A phenylalanine on a loop of the target sits at the heart of this site, with asparagines, tyrosines and an isoleucine around it. The target is a leucine-rich repeat domain-containing protein from Candidatus Lokiarchaeota archaeon Loki_b31, and the design is a helical minibinder of 67 residues. All structures and binding changes here are computed predictions, not observations.

Target sequence: MQFITYQGQKFEVSDNTLILGNHGIEKISKIIGLKGLLNLEALYLFNNKISEIRDLNNLINLEKLNLYGNKIKKIKNLYPLTKVDTLFLSENKFEEIKGLSELKNLQNLSLEDNQISEIKGLAAN

Starting binder: MEEALEKAREIVEKYKDDPEKLKEGVGDLVKELQKSDDPEVRKFAKFLAIGLKQGFTAKDYIAFLLQ

Computed backbone of the complex, before any changes:
Amino acid sequence: MQFITYQGQKFEVSDNTLILGNHGIEKISKIIGLKGLLNLEALYLFNNKISEIRDLNNLINLEKLNLYGNKIKKIKNLYPLTKVDTLFLSENKFEEIKGLSELKNLQNLSLEDNQISEIKGLAAN
Amino acid sequence: MEEALEKAREIVEKYKDDPEKLKEGVGDLVKELQKSDDPEVRKFAKFLAIGLKQGFTAKDYIAFLLQ
């Protein structure tokens, strides 16, 4: 049985899925054991306090990544995750959308309620 | 599976301002879905139950149910 540890608490992987919504997570690197979950297919990290997408590069079998409701400003460090087909980034702090070109399987992308540069672009125009 | 997802969303919307009724409603749905002949529906029930164990609020269920 696979699990990870966050702040001393164990969370089990179920059906190649890990659910860690609303645990006050600020840094993905603090999720002990995550980088060893090589077969993980879905990762739910919604409603946390994450400001950077990092430390996910080993999850090469990941198909769904839910980062809804965090504090992320830039899409980066996703290029190794070529199997991702569903990416939820709504309710973050994005100002521009770049860095998705390597996700060739992407079919479902959610970006509502951000600060997309289109709004800042209007201000610069 | 579409019906199961829709039932979960209806419960969350109905009880979004009542944490105890939300917990009860999701719990009742988990019990119903665990009896399904569809393995994908039973898997969905397991994920809803994980949410109950973790103390998901309405906001958490909304984020989880985006599918």
């Amino acid at each position: 049985m696979q699990f990870i540890t966050y702040q001393g608490q164990k969370f089990e992987v179920s059906d190649n899925t890990l659910i860690l919504g609303n645990h006050g997570i600020e840094k993905i690197s603090k999720i002990i054991g995550l980088k060893g979950l090589l077969n993980l297919e879905a990762l739910y990290l919604f409603n946390n306090k994450i400001s950077e997408i990092r430390d996910l590069n080993n999850l090469i079998n990941l198909e769904k990544l839910n980062l809804y409701g965090n504090k992320i400003k830039k899409i980066k460090n996703l290029y190794p995750l070529t199997k991702v087909d569903t990416l939820f980034l709504s309710e973050n702090k994005f100002e521009e959308i770049k860095g998705l070109s390597e996700l060739k399987n992407l079919q479902n992308l959610s970006l509502e309620d951000n600060q997309i540069s289109e709004i800042k672009g209007l201000a610069a125009n | 599976m579409e019906e199961a997802l829709e039932k979960a969303r209806e419960i969350v919307e109905k009880y979004k301002d009542d944490p105890e009724k939300l917990k009860e409603g999701v719990g009742d749905l988990v019990k119903e879905l665990q009896k399904s002949d569809d393995p994908e529906v039973r898997k969905f029930a397991k994920f809803l139950a994980i949410g109950l164990k973790q103390g998901f609020t309405a906001k958490d269920y909304i984020a989880f149910l985006l599918q």

That central residue is the target's Phe46. The binder's fourth helix lies across it and reaches toward target Tyr68 and Phe88, while the third helix runs over target Asp15, Thr17 and Ile19. Mutations always refer to the binder. Each mutant is made from, and compared with, the best design so far, called the incumbent.

Mutating aspartate 60 to leucine, in helix 4, gives far weaker computed binding. Asp60 hydrogen-bonds to target Asn22 and Asn47 and rests against Phe46, whereas the mutant has no reliable placement. Leucine is similar in size but cannot accept hydrogen bonds from those amides, which likely explains the loss.

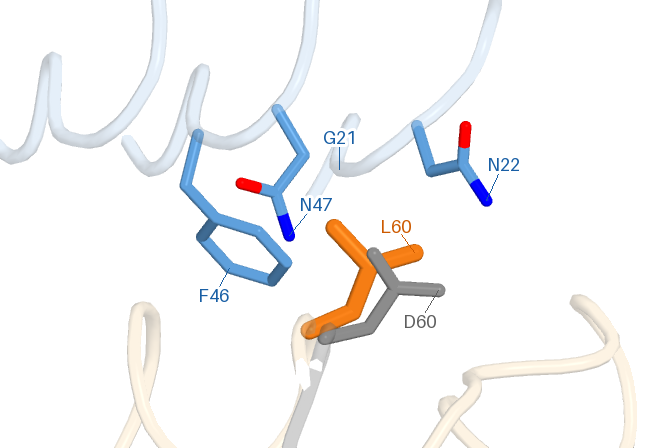
Aspartate 60 to leucine, overlaid on the earlier pose, with the old side chain gray, the new one orange and target Asn22, Phe46 and Asn47 blue. Dashes in these pictures mark polar contacts in a single prediction; the discussion ignores those that don't recur across predictions.

With aspartate 60 to isoleucine and phenylalanine 64 to valine, predicted binding goes down sharply. No trustworthy pose emerges. Position 60 again loses its polar group, and valine, also in helix 4, offers less surface than the ring that lay against target Tyr44 and Phe46. Either could be responsible.

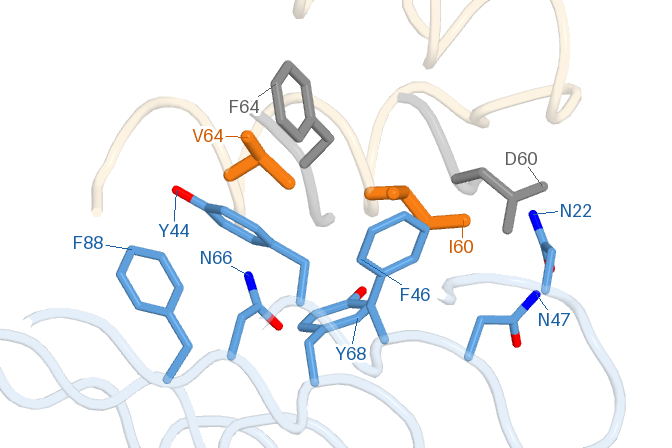
Aspartate 60 to isoleucine and phenylalanine 64 to valine, near target Asn22, Tyr44, Phe46 and Asn47.

With phenylalanine 47 to valine and leucine 66 to phenylalanine in place, the binder plausibly binds much worse, according to the model. Its Phe47, in helix 3, covers target Thr17 and Ile19, and Leu66, in the tail, meets target Tyr68 and Phe88. One side chain shrinks and the other grows, but the uncertain pose cannot show which matters.

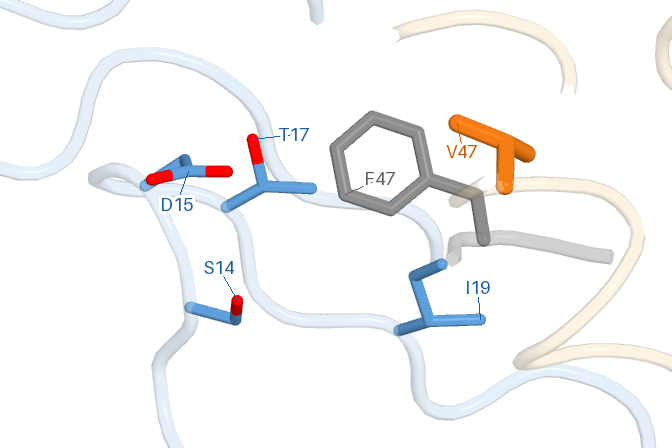
Phenylalanine 47 to valine, near target Thr17 and Ile19.

Modeled together, lysine 43 to arginine and phenylalanine 64 to histidine appear to impair binding severely. The mutant cannot be placed with confidence. Arginine keeps helix 3's positive charge beside target Asp15, while histidine brings a polar ring to target Tyr44 and Phe46. The latter is the bigger chemical change, though it is not tested alone.

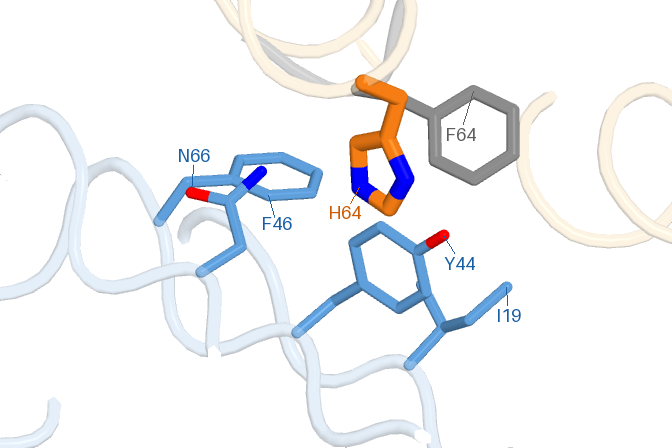
Phenylalanine 64 to histidine, overlaid on the earlier pose, near target Ile19, Tyr44 and Phe46.

Leucine 5 to glutamate with lysine 46 to arginine is predicted to strengthen binding. Position 5, in helix 1, has no lasting target contact either way. In helix 3, Arg46 keeps lysine's salt bridge to target Asp15, and the binder's Phe47 now also touches target Ser14 and Asp15. Arginine's broad guanidinium group may seat this helix better, although the glutamate could contribute indirectly. Both mutations are carried forward in the new incumbent.

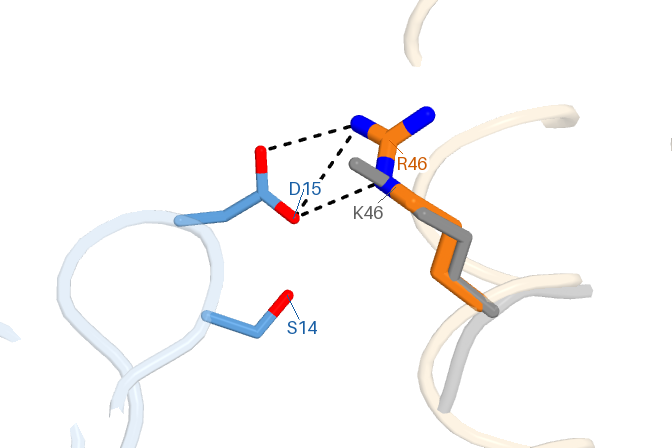
Lysine 46 to arginine, near target Ser14 and Asp15.

For lysine 59 to threonine with aspartate 60 to tyrosine, computed binding is much weaker. Lys59, in helix 4, bonds to target Asn47 through its backbone, which threonine could in principle also do. Tyrosine, however, puts a bulky ring where aspartate bridged target Asn22 and Asn47. That is the likelier problem, but there is no dependable pose to check.

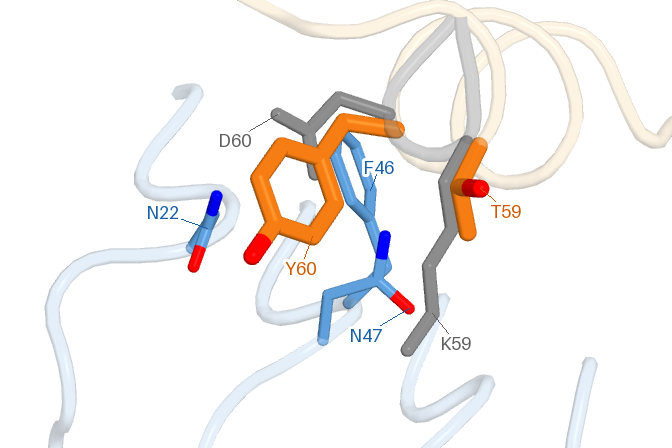
Lysine 59 to threonine and aspartate 60 to tyrosine, overlaid on the earlier pose, near target Asn22, Phe46 and Asn47.

When isoleucine 50 to proline is paired with glutamine 54 to methionine, modeled binding drops steeply and the pose becomes uncertain. Ile50 leans on target Ile19, while Gln54 touches target Phe11 and hydrogen-bonds to His23 and the Ile19 backbone. Proline may distort helix 3, and methionine lacks the amide that made those bonds.

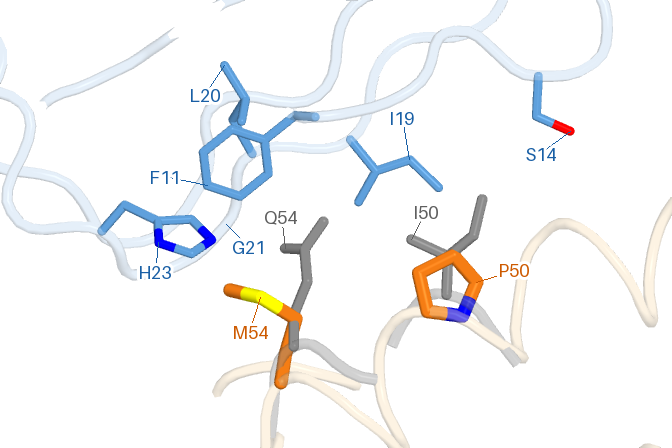
Isoleucine 50 to proline and glutamine 54 to methionine, overlaid on the earlier pose, near target Phe11, Ile19 and His23.

Carrying arginine 46 to valine, the binder is expected to bind far worse. The salt bridge to target Asp15 disappears, and the short, uncharged valine keeps no consistent hold on the target. The binder shifts, and its Phe47 leaves Asp15 too. This single mutation suggests that the charge pair helps position helix 3.

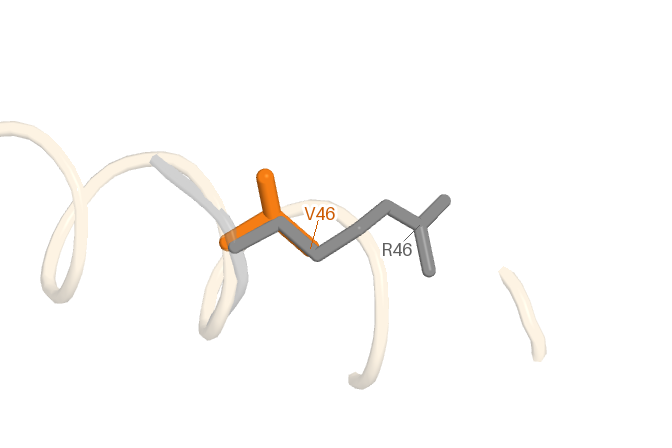
Arginine 46 to valine, with the old binder overlaid on the new pose and no target residue near enough to draw.

In the model, isoleucine 50 to leucine with phenylalanine 56 to asparagine appears to impair binding greatly. No clear pose results. Leucine reshapes the side chain facing target Ile19. Phe56, in the loop between helices 3 and 4, spans target Ile19, Gly21 and Phe46, a nonpolar patch that probably suits asparagine poorly.

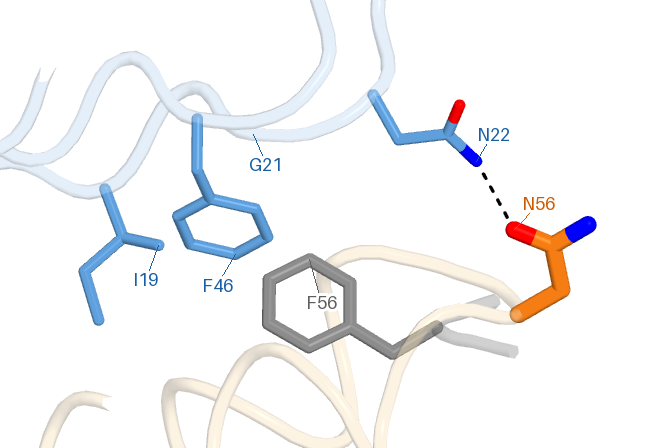
Phenylalanine 56 to asparagine, near target Ile19, Gly21 and Phe46.

Phenylalanine 56 to methionine with isoleucine 62 to arginine is predicted to strengthen binding. Met56 stays against target Phe46 but gives up Ile19 and Gly21, and position 62, in helix 4, has no persistent target contact before or after. The contacts do not explain the gain, although they suggest that position 56 needs no ring. Both mutations join the incumbent.

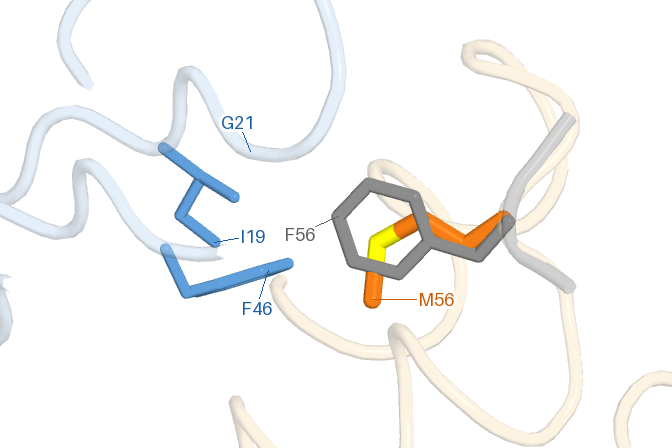
Phenylalanine 56 to methionine, near target Ile19, Gly21 and Phe46.

Lysine 43 to glutamate plus leucine 66 to arginine yields far weaker computed binding, with no credible pose. Glutamate places a negative charge beside target Asp15, and arginine brings a positive one to the spot where leucine lay against target Tyr68 and Phe88. Repulsion, poorer packing or both may be at work.

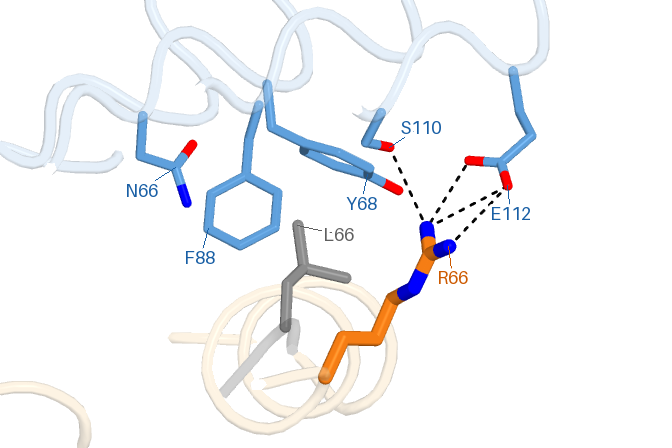
Leucine 66 to arginine, near target Tyr68 and Phe88.

Under aspartate 60 to histidine and alanine 63 to histidine, predicted binding falls a long way. Placement is again unreliable. Besides removing the carboxylate facing target Asn22 and Asn47, this enlarges Ala63 in helix 4, which nestles against target Phe46 and Tyr68 and bonds through its backbone to target Asn66.

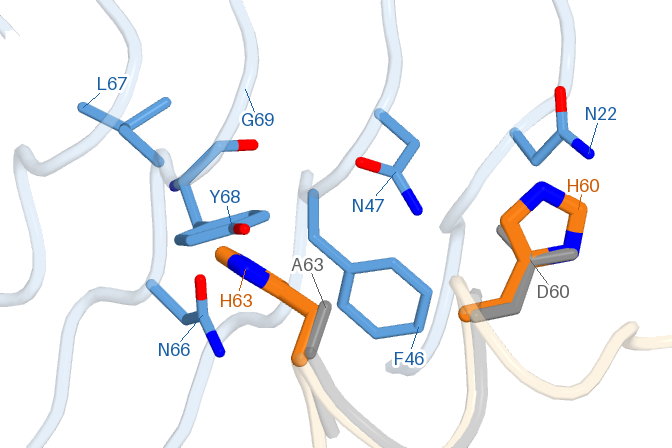
Aspartate 60 to histidine and alanine 63 to histidine, overlaid on the earlier pose, near target Asn22, Phe46, Asn47 and Tyr68.

With alanine 63 to histidine alone, the modeled binder plausibly binds much worse. This mutation is enough to leave the pose in doubt even with Asp60 intact. Alanine's methyl group lets the helix approach target Phe46 and Tyr68 closely, and a rigid, polar ring probably fits there badly.

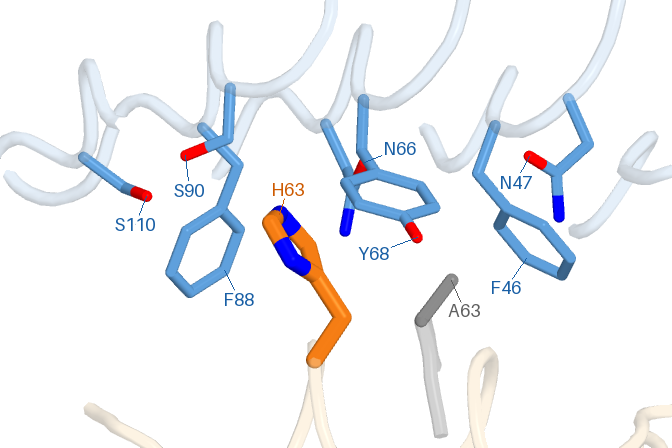
Alanine 63 to histidine, near target Phe46, Asn66 and Tyr68.

Arginine 46 to glutamine, modeled with phenylalanine 64 to asparagine, appears to impair binding heavily. The mutant finds no convincing placement. Glutamine cannot form the salt bridge to target Asp15, and asparagine is a small, polar substitute for a ring that now touches target Ile19 as well as Tyr44 and Phe46.

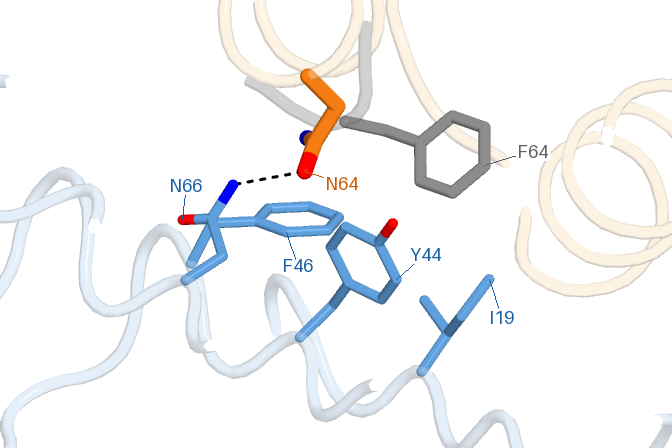
Phenylalanine 64 to asparagine, near target Ile19, Tyr44 and Phe46.

Phenylalanine 47 to asparagine is predicted to leave binding about unchanged. The ring touched target Ser14, Asp15, Thr17 and Ile19, while asparagine retains only Ile19. Evidently the ring's broad coverage adds little, perhaps because most of that patch is polar. The incumbent stays.

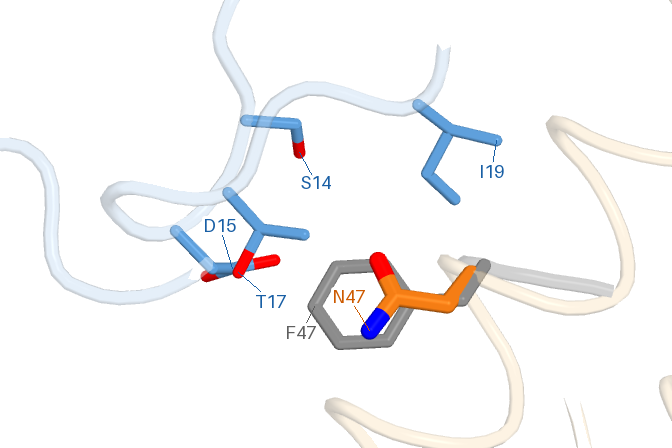
Phenylalanine 47 to asparagine, near target Ser14, Asp15, Thr17 and Ile19.

For arginine 46 to histidine with alanine 63 to leucine, computed binding is much weaker. His46 hydrogen-bonds to target Glu12 instead of pairing with Asp15, which the binder's Lys43 takes over. Leu63 keeps alanine's contacts, but Ile50 parts from target Ile19 and Met56 from target Phe46. The substitute salt bridge apparently cannot offset these changes, and neither mutation can be singled out.

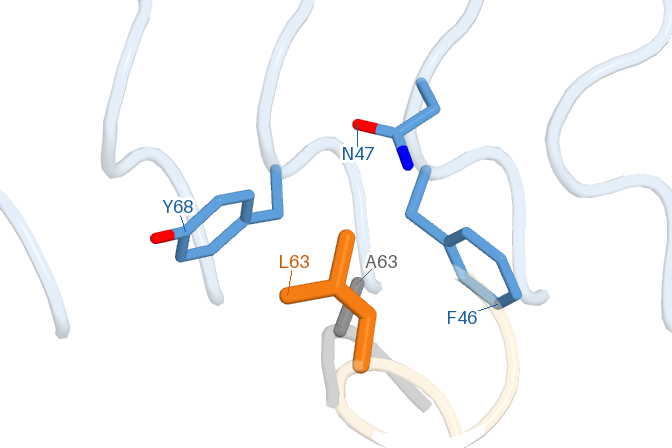
Alanine 63 to leucine, near target Phe46, Asn47 and Tyr68.

With phenylalanine 47 to histidine, predicted binding goes up. Histidine still rests on target Thr17 and Ile19, and where phenylalanine merely touched, it hydrogen-bonds to Asp15 and the Ser14 backbone. A flat ring with polar nitrogens seems to suit this mixed surface, making bonds that asparagine did not. This mutant becomes the incumbent.

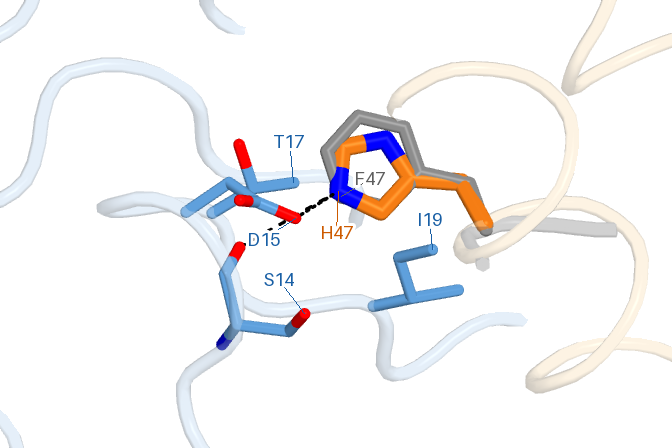
Phenylalanine 47 to histidine, near target Ser14, Asp15, Thr17 and Ile19.

With glutamine 67 to phenylalanine at its C-terminus, the binder is expected to bind far worse. Gln67 only grazes target Phe88, and the new ring finds no stable contact. The binder's Leu66 also loses target Tyr68, so the mutation may unsettle the tail, though these small changes hardly account for so large a drop.

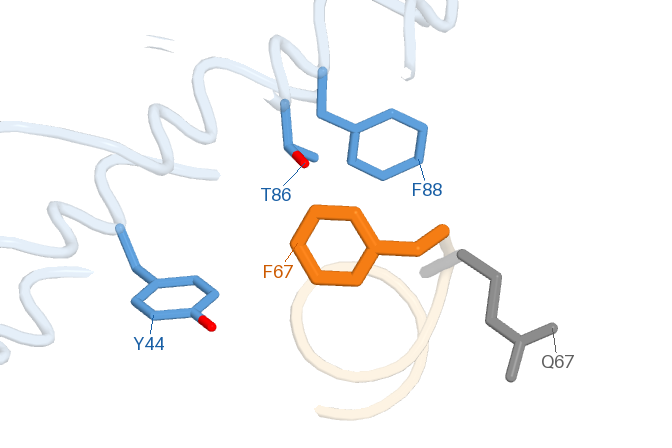
Glutamine 67 to phenylalanine, near target Tyr44, Thr86 and Phe88.

Modeling aspartate 60 to proline with phenylalanine 64 to leucine suggests badly impaired binding. Leu64 still reaches target Ile19, Tyr44 and Phe46. Pro60 touches target Asn22 but loses aspartate's hydrogen bonds and its contact with Phe46, and the binder's His47 no longer bonds to target Ser14 or Asp15. The missing polar links are a likely cause, although leucine may share the blame.

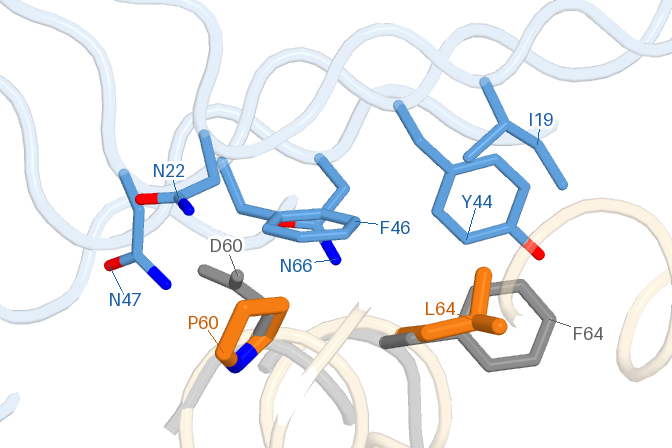
Aspartate 60 to proline and phenylalanine 64 to leucine, near target Asn22, Tyr44, Phe46 and Asn47.

The best design overall combines leucine 5 to glutamate, lysine 46 to arginine, phenylalanine 47 to histidine, phenylalanine 56 to methionine and isoleucine 62 to arginine. It is predicted to bind far better than the start, and its interface is modeled with confidence.

Final binder: MEEAEEKAREIVEKYKDDPEKLKEGVGDLVKELQKSDDPEVRKFARHLAIGLKQGMTAKDYRAFLLQ

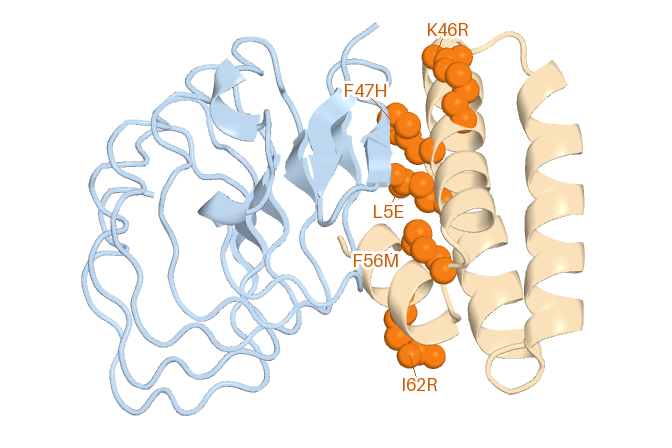
The final complex, with the target pale blue, the binder pale orange and side chains that differ from the start as orange spheres.

Against this target, the predictions favor a nonpolar core flanked by well-placed polar groups. Around target Phe46, they favor Asp60 to accept hydrogen bonds from target Asn22 and Asn47, a small Ala63, and hydrophobic Met56 and Phe64. Along helix 3, they favor a long, positive Arg46 opposite target Asp15, with His47 beside it to combine packing and hydrogen bonding. Lys43 near target Asp15, Ile50 on Ile19, the amide of Gln54 at His23, and Leu66 on Tyr68 and Phe88 complete the interface. The evidence for those, as for positions 56 and 64, comes only from paired mutations.

The clearest things to avoid, each predicted to be costly on its own, are leucine at 60, valine at 46, histidine at 63 and phenylalanine at 67. More tentatively, the predictions argue against any other replacement of Asp60 or Phe64, a negative charge facing target Asp15, and proline in either contacting helix.